# Worked Problems in Binder Design: A Strand-and-Loop Face of a DUF2314 Protein

The surface to be covered is a patch of strands and loops that mixes exposed aromatic rings with charged side chains. It belongs to a DUF2314 domain-containing protein from Deinococcus, and the binder is a 77-residue miniprotein. Every structure and every outcome below is computed; nothing has been measured.

Target sequence: MRWPEYDRDGFELLSAEERHAANPDTFWIPDVQVRSSLRRGQAAKLLFDIQFQEDGKPMLGTERMWVIVSRREGDVYVGVLDSVPRTTAPGDPLQTGVEVPFLPEHVCDAGNPPQEYSNGRLEQPAVRRWT

Starting binder, the first reference: QKNRIFTAEEVLGLARLYAKREPIKSPMVDQEAAKFVEKIGKDRFSEEDLAVIAYNIFGDDDVDFSEFSAEEIAAFQ

Structure prediction before any mutation:
Amino acid sequence: MRWPEYDRDGFELLSAEERHAANPDTFWIPDVQVRSSLRRGQAAKLLFDIQFQEDGKPMLGTERMWVIVSRREGDVYVGVLDSVPRTTAPGDPLQTGVEVPFLPEHVCDAGNPPQEYSNGRLEQPAVRRWT
Amino acid sequence: QKNRIFTAEEVLGLARLYAKREPIKSPMVDQEAAKFVEKIGKDRFSEEDLAVIAYNIFGDDDVDFSEFSAEEIAAFQ
Repeated sequence: MRWPEYDRDGFELLSAEERHAANPDTFWIPDVQVRSSLRRGQAAKLLFDIQFQEDGKPMLGTERMWVIVSRREGDVYVGVLDSVPRTTAPGDPLQTGVEVPFLPEHVCDAGNPPQEYSNGRLEQPAVRRWT
Repeated sequence: QKNRIFTAEEVLGLARLYAKREPIKSPMVDQEAAKFVEKIGKDRFSEEDLAVIAYNIFGDDDVDFSEFSAEEIAAFQ
């Protein structure tokens, strides 16, 4: 499974583990056991580093957004973006409903939305499958 | 009001107010706020405590809590 690329996908994921290690008292992440045991229907918060245009110049901006876990392929999670990106433009590949691959190291928070909420996201066809 | 002190319930109400005011959609605000309140483990929360909580929930640690009146916070308790 390939990883996100700025020039192809409009974003990359930042390591929440690295950010926590650099700022242990002020940037908190779940224990690795929690981040490594997510199941379909649970939510993971990821650090999206998004490439956008400002005054004709390429810029990077970080958004903390939630995905709903759809499945795991080997050691790689696939989630469906549930949040609405603020920094993307219409037609950009990163949008609500696209699939996003991630690892436990990318997870800065985890949670259990109501089952009906997760089912609503996951029963819809993904806007774009990860390929 | 500088150096305000907040209860856990007020912190939860502030998180909900901020989530509604900002165009940040989070289905997990209540779970995150409760978790981070528990992690600090105090009965009384300073504005500095709230800044760390806001940073972890929203990615923004310069929120001005003086913008919310006691009445506004109480409406979400």

On the target, W28 lies in one loop, flanked by T26 and F27. Strand residues K45, R64, W66 and D109 supply charge and another ring, and N112, P113 and Y117 line a further edge. The binder's helix 2 (L/M28 to I40 region) and helix 3 (V52 to I57) cover most of this, while the loop holding P23 and P27 reaches R86 and Y117. Each variant below is compared with the current reference.

## 1. E to K at position 32, Y to F at position 55

Problem: In the reference, helix 2 residue E32 forms a salt bridge with target K45, and helix 3 residue Y55 hydrogen-bonds to R64. What happens when both change?

Solution: The pair is strongly disfavored by the calculation, and the reference stays. E32 also packs on W66 and D109, while Y55 rests on T26, F27 and R64. The model gives no dependable placement for the variant, so its new contacts can't be read. Lysine would put a positive charge near K45, a likely problem, but the two mutations aren't separated here.

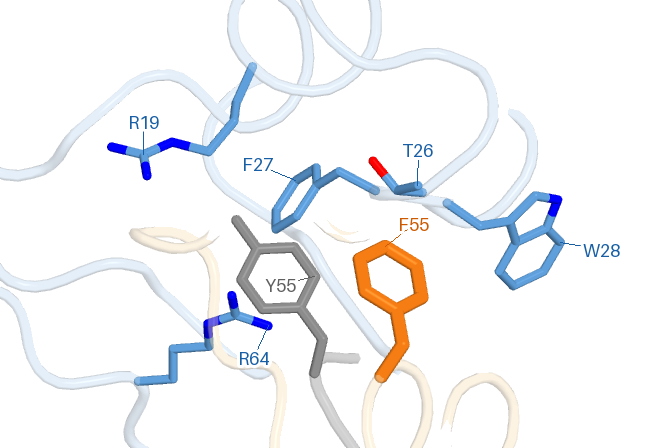
Y to F at position 55, old side chain gray and new one orange, with target residues in blue including F27, W28 and R64. In every panel, a dashed line is a polar contact in that particular model; some don't hold up in repeat predictions, and the text doesn't count them.

## 2. M to L at position 28, A to L at position 54

Problem: M28, on helix 2, packs among A43, W66, G111, N112 and P113 of the target. A54, on helix 3, has no steady target contact. What do two leucines do?

Solution: A predicted gain follows, and this variant becomes the reference. L28 keeps A43, W66, G111 and P113 but loses N112. L54 still touches no target residue, though neighboring I53 now packs on W28 and Y55 leaves F27. Leucine plausibly suits the nonpolar spot at 28, but the gain can't be assigned to either mutation.

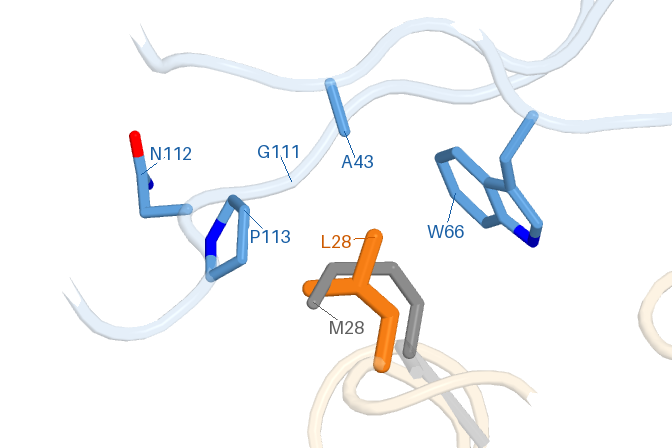
M to L at position 28, beside target residues A43, W66, G111, N112 and P113.

## 3. E to Y at position 32

Problem: Now E32 changes alone, from a charged side chain to an aromatic one. Can a ring replace the charge?

Solution: It is disfavored by a wide margin, and the reference is kept. E32 pairs with target K45 and packs on W66, despite lying close to the like-charged D109. Tyrosine carries no negative charge for K45, which probably accounts for at least part of the loss. The variant's own pose is too uncertain to show what the ring does.

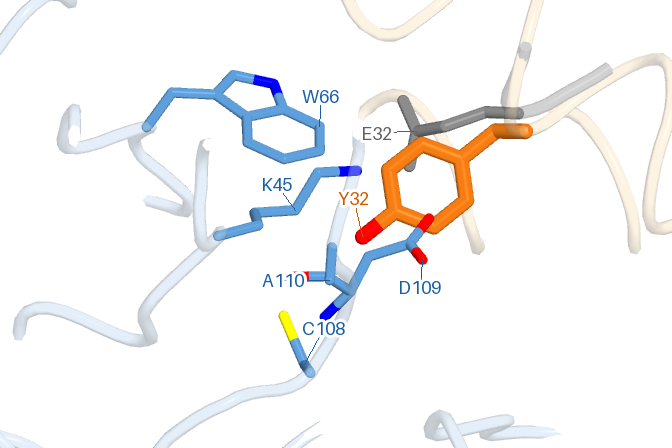
E to Y at position 32, laid onto the earlier pose, near target residues K45, W66 and D109.

## 4. E to K at position 32, I to M at position 57

Problem: Lysine returns at position 32, this time with methionine at 57. I57, on helix 3, contributes a backbone hydrogen bond to target K45. Is lysine tolerated in this company?

Solution: The calculation predicts a large loss, so the reference is unchanged. The binder settles in a different pose, where K32 forms a salt bridge with D109 and packs on W28. M57 loses the backbone bond to K45 and only grazes R64. One new salt bridge evidently doesn't repay the rearrangement, though the share of each mutation stays unknown.

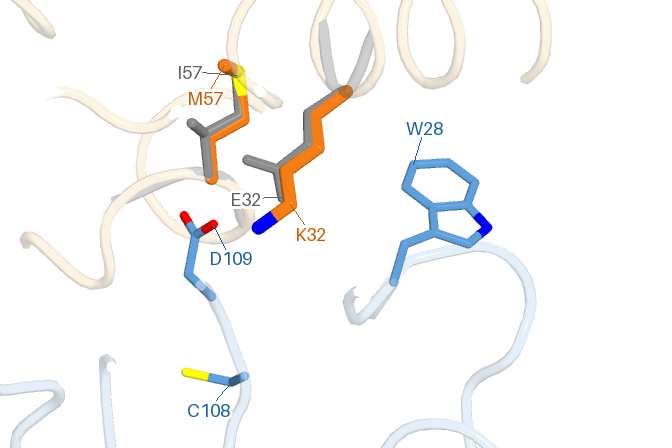
E to K at position 32 and I to M at position 57, with the old binder laid onto the new pose, near target residues W28 and D109.

## 5. I to H at position 24, P to D at position 27

Problem: Both residues sit in the loop before helix 2. I24 has no steady contact; P27 packs on target P114 and Y117. How does a more polar loop fare?

Solution: Strongly disfavored, and not carried forward. No reliable pose emerges, so only the old contacts can guide us. Aspartate would set a charge against a proline and an aromatic ring, a likely mismatch, but histidine at 24 may contribute too.

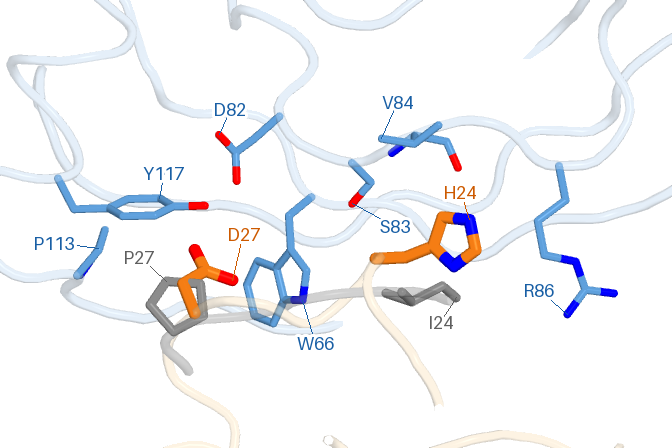
I to H at position 24 and P to D at position 27, laid onto the earlier pose, near target residues W66, R86, P113 and Y117.

## 6. G to W at position 59

Problem: G59 lies in a loop just after helix 3 and makes only marginal contact with target R64. Would the largest side chain put this position to use?

Solution: No: a large predicted loss, with the reference retained. W59 does pack on R86, and Y55 regains contact with F27. These contacts alone look favorable, so they don't explain the result. The bulk of tryptophan replacing glycine may carry a cost that the contacts don't show.

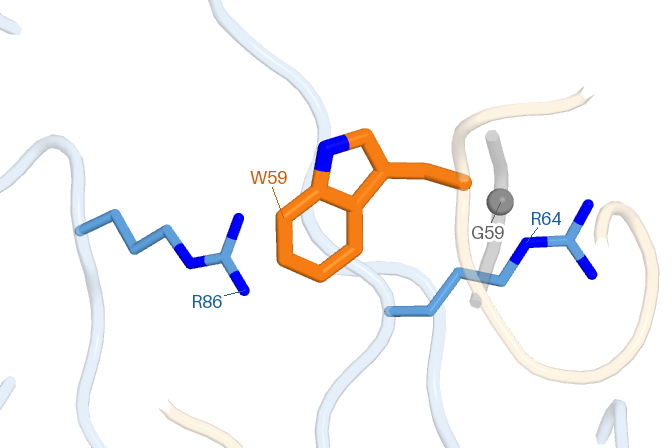
G to W at position 59, with target residues R64 and R86.

## 7. Q to K at position 31, K to R at position 39

Problem: On helix 2, the Q31 side chain hydrogen-bonds to the backbone of target N112, and K39 packs on W28. What do a new charge at 31 and a swap of like charges at 39 bring?

Solution: The pair is heavily disfavored by the calculation, and the reference holds. The modelled complex is too uncertain to list new contacts. Losing the neutral amide of glutamine is a plausible cause, since K to R keeps the charge, but the data don't separate the two.

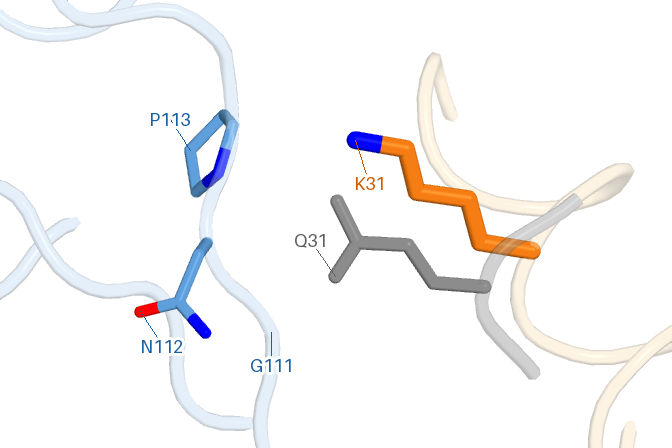
Q to K at position 31, near target residues G111, N112 and P113.

## 8. E to S at position 22, Y to M at position 55

Problem: E22, at the end of helix 1, only grazes target R86. Y55 packs on R64 and hydrogen-bonds to it through both side chain and backbone. How much is lost without the tyrosine?

Solution: Essentially nothing changes in the prediction, and the reference stays. S22 has no steady contact. M55 gives up the side-chain bond and the packing but keeps its backbone bond to R64. The surviving backbone bond may help this position tolerate the change, at least alongside E22S.

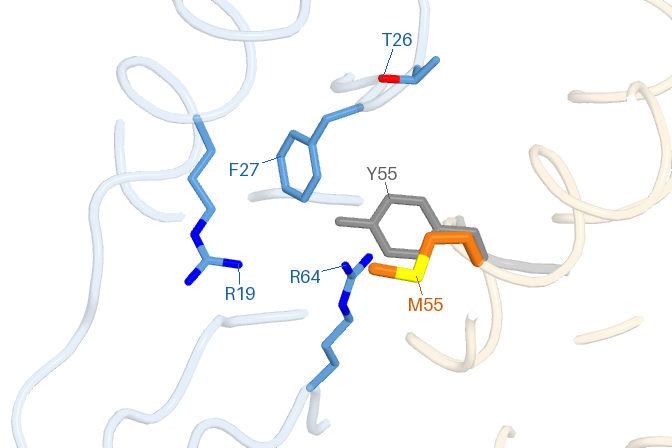
Y to M at position 55, with target residues T26, F27 and R64 among those drawn.

## 9. P to I at position 27, F to L at position 36

Problem: P27 packs on P114 and Y117, while F36, on helix 2, packs on W28. Can other nonpolar side chains stand in for both?

Solution: The result is a predicted loss, less severe than most so far, and the reference remains. I27 holds Y117 and trades P114 for P113; L36 still reaches W28. E22 and I24 gain contacts, but I53 and N56 stop packing on W28, and E32 leaves D109. Leucine lacks the aromatic ring of phenylalanine, which may weaken the grip around W28, though P27I could share the blame.

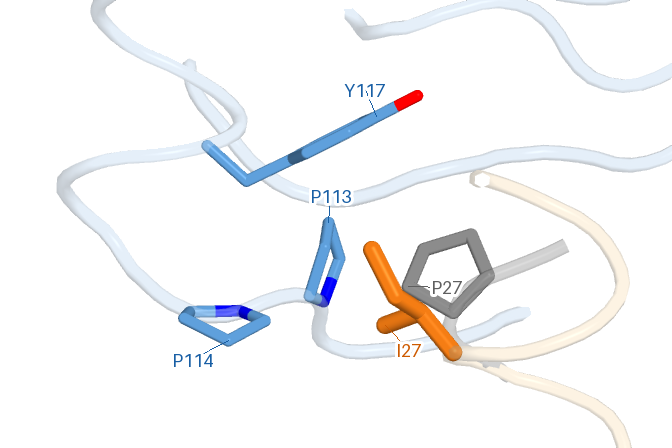
P to I at position 27, beside target residues P113, P114 and Y117.

## 10. Q to H at position 31, F to Y at position 36

Problem: Position 36 now keeps its ring and gains a hydroxyl, while 31 exchanges an amide for an imidazole. Is the extra polarity useful?

Solution: The calculation disfavors this variant strongly, so the reference is not replaced. Y36 still packs on W28 and adds a hydrogen bond to D109. H31, however, loses the bond to the N112 backbone and only brushes A110. Packing by L28 on G111, E32 on D109 and I53 on W28 also disappears. The lost bond at 31 is one plausible cause among several.

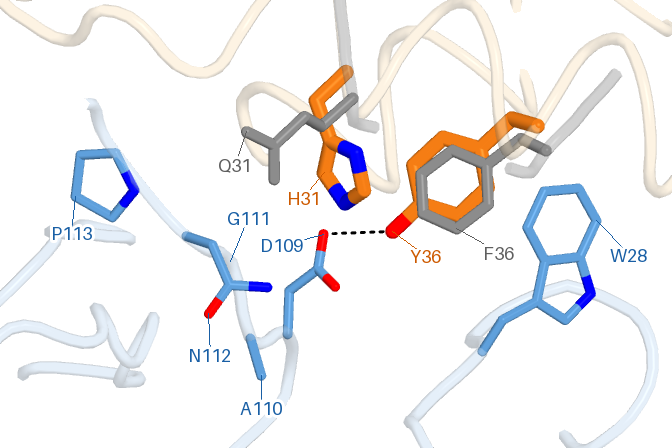
Q to H at position 31 and F to Y at position 36, near target residues W28, D109 and N112.

## 11. E to D at position 9, S to T at position 46

Problem: E9, on helix 1, and S46, in a loop, have no steady target contact. Can such conservative changes matter?

Solution: They bring a predicted gain, and the variant becomes the new reference. Neither D9 nor T46 acquires a steady contact, so the interface doesn't explain the improvement. An effect on the binder's own fold is possible but not shown.

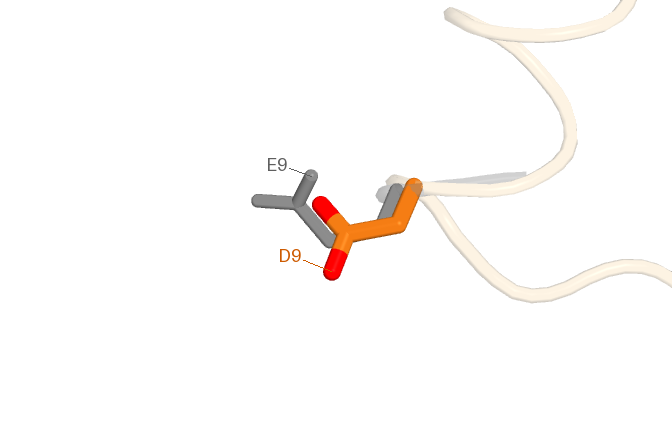
E to D at position 9, with no target residue close enough to be drawn.

## 12. P to R at position 27, Q to L at position 31

Problem: P27 packs on target Y117, and Q31 bonds to the N112 backbone. What if the first becomes charged and the second nonpolar?

Solution: A large predicted loss; the reference stands. The pose can't be trusted in detail. Leucine cannot make the side-chain hydrogen bond of Q31, and arginine brings charge to a nonpolar contact. Either could hurt, and the pair doesn't tell us which does.

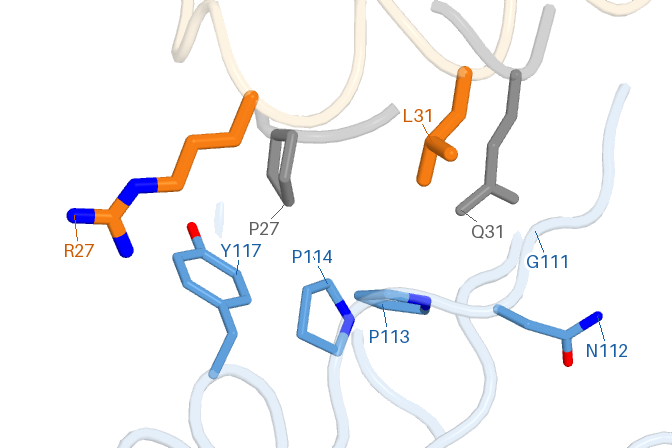
P to R at position 27 and Q to L at position 31, near target residues N112, P113 and Y117.

## 13. F to L at position 36, I to Y at position 40

Problem: Both helix 2 residues pack on target W28. Can the ring be moved from position 36 to position 40?

Solution: This is far from favored by the calculation, and the reference is kept. Without a dependable pose, the fate of the W28 contacts is unknown. Both mutations alter side-chain shape against the same tryptophan, so a poorer fit there is a reasonable inference.

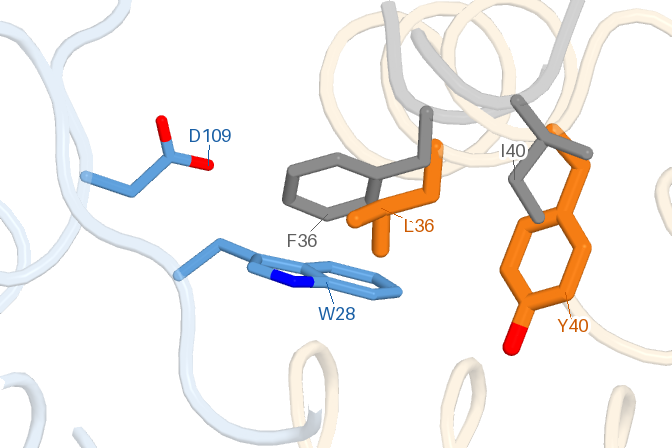
F to L at position 36 and I to Y at position 40, with target residues W28 and D109.

## 14. Q to F at position 31, K to E at position 35

Problem: K35, on helix 2, forms a salt bridge with target D109 and hydrogen-bonds to the backbone of A110. What happens when its charge is reversed and Q31 becomes aromatic?

Solution: The mutations bring a steep predicted loss, and the reference is unchanged. F31 packs on G111 but no longer bonds to N112. E35 loses both of its former bonds and sits near D109 with the same charge. That repulsion is a likely contributor, alongside the lost bond at 31.

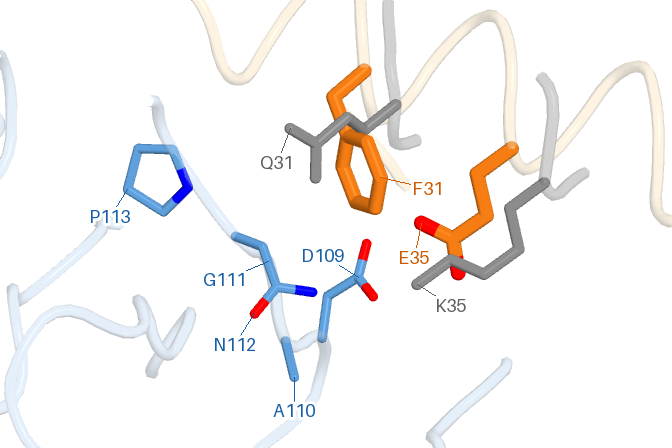
Q to F at position 31 and K to E at position 35, near target residues D109, A110, G111 and N112.

## 15. Q to E at position 31, E to R at position 32

Problem: Neighbors on helix 2 change together: 31 gains a negative charge, and 32 switches from negative to positive. Does the interface accept it?

Solution: Severely disfavored, with no change of reference. The model offers no firm placement. Arginine would face K45 with a like charge where E32 formed a salt bridge, a probable source of trouble, but Q31E may add its own cost.

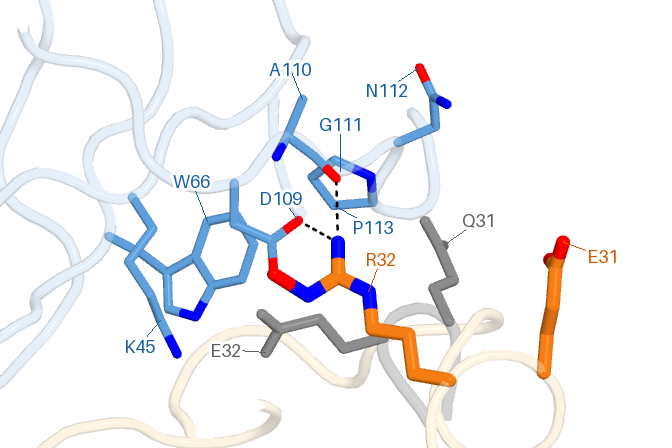
Q to E at position 31 and E to R at position 32, near target residues K45, D109 and N112.

## 16. P to A at position 23

Problem: P23, in the loop before helix 2, makes only slight contact with target R86. What does trimming it to alanine do?

Solution: The mutation is favored by the calculation and enters the reference. A23 has no steady target contact, so the gain doesn't come from a visible new one. As the only change, P23A earns the credit, though the contacts leave the reason open.

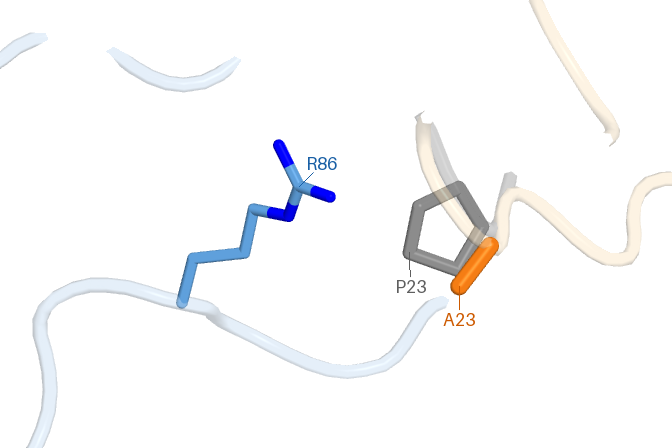
P to A at position 23, near target residue R86.

## 17. K to A at position 35, N to P at position 56

Problem: K35 holds D109 and the A110 backbone. On helix 3, the N56 side chain bonds to the backbones of T26 and W28, and its own backbone bonds to K45. What if both are replaced?

Solution: The prediction is a large loss, and the reference remains. No confident arrangement is available. Alanine removes the charge that pairs with D109, and proline has neither the side-chain amide nor a backbone N-H. Both losses are plausible causes, not separable ones.

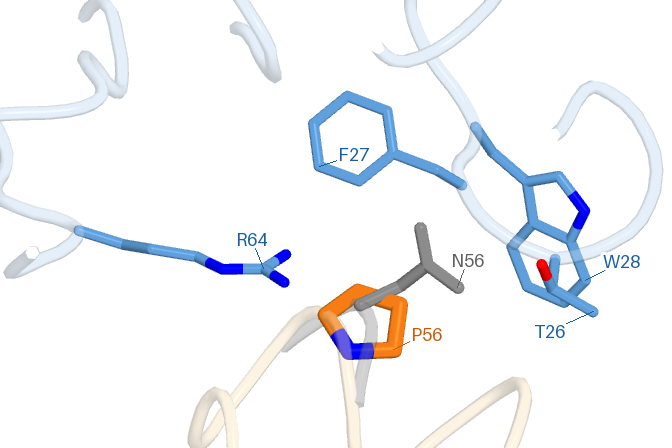
N to P at position 56, laid onto the earlier pose, near target residues T26, F27, W28 and R64.

## The overall best and what the target wants

The best design is the reference set by P23A, which also carries M28L, A54L, E9D and S46T. It is predicted to bind far better than the starting design, with a confidently modelled interface.

Final binder: QKNRIFTADEVLGLARLYAKREAIKSPLVDQEAAKFVEKIGKDRFTEEDLAVILYNIFGDDDVDFSEFSAEEIAAFQ

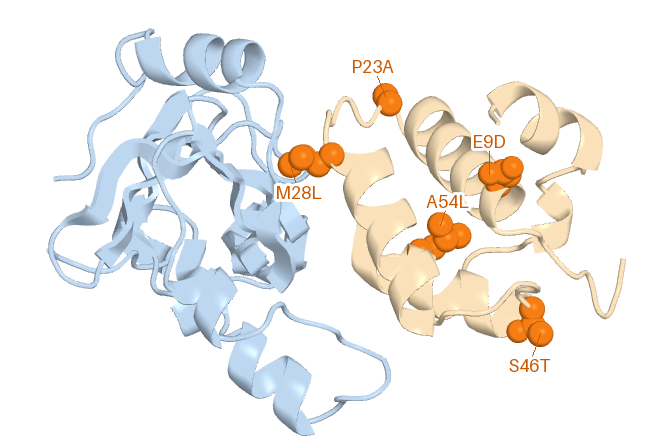
The whole final complex, target pale blue and binder pale orange, with side chains that differ from the start as orange spheres.

The predictions favor a negative side chain at position 32, facing K45: tyrosine alone costs a great deal, and every variant with lysine or arginine there also fails. They favor keeping a positive one at 35 for D109, although both replacements came with other mutations. At 31, glutamine bonds to the N112 backbone, and none of five substitutes does well, each tested in a pair.

Around W28, the favored side chains are nonpolar or aromatic at 36, 40, 52 and 53, with N56 bonding to the loop's backbone. A compact nonpolar residue suits 27, near Y117, and leucine is accepted at 28. Position 55 seems more forgiving, since methionine is tolerated alongside E22S. What to avoid is charge reversal at 32 or 35, tryptophan at 59, and, more tentatively, charge at 27. Finally, mutations away from the contacts can still bring predicted gains, so a silent position is worth testing.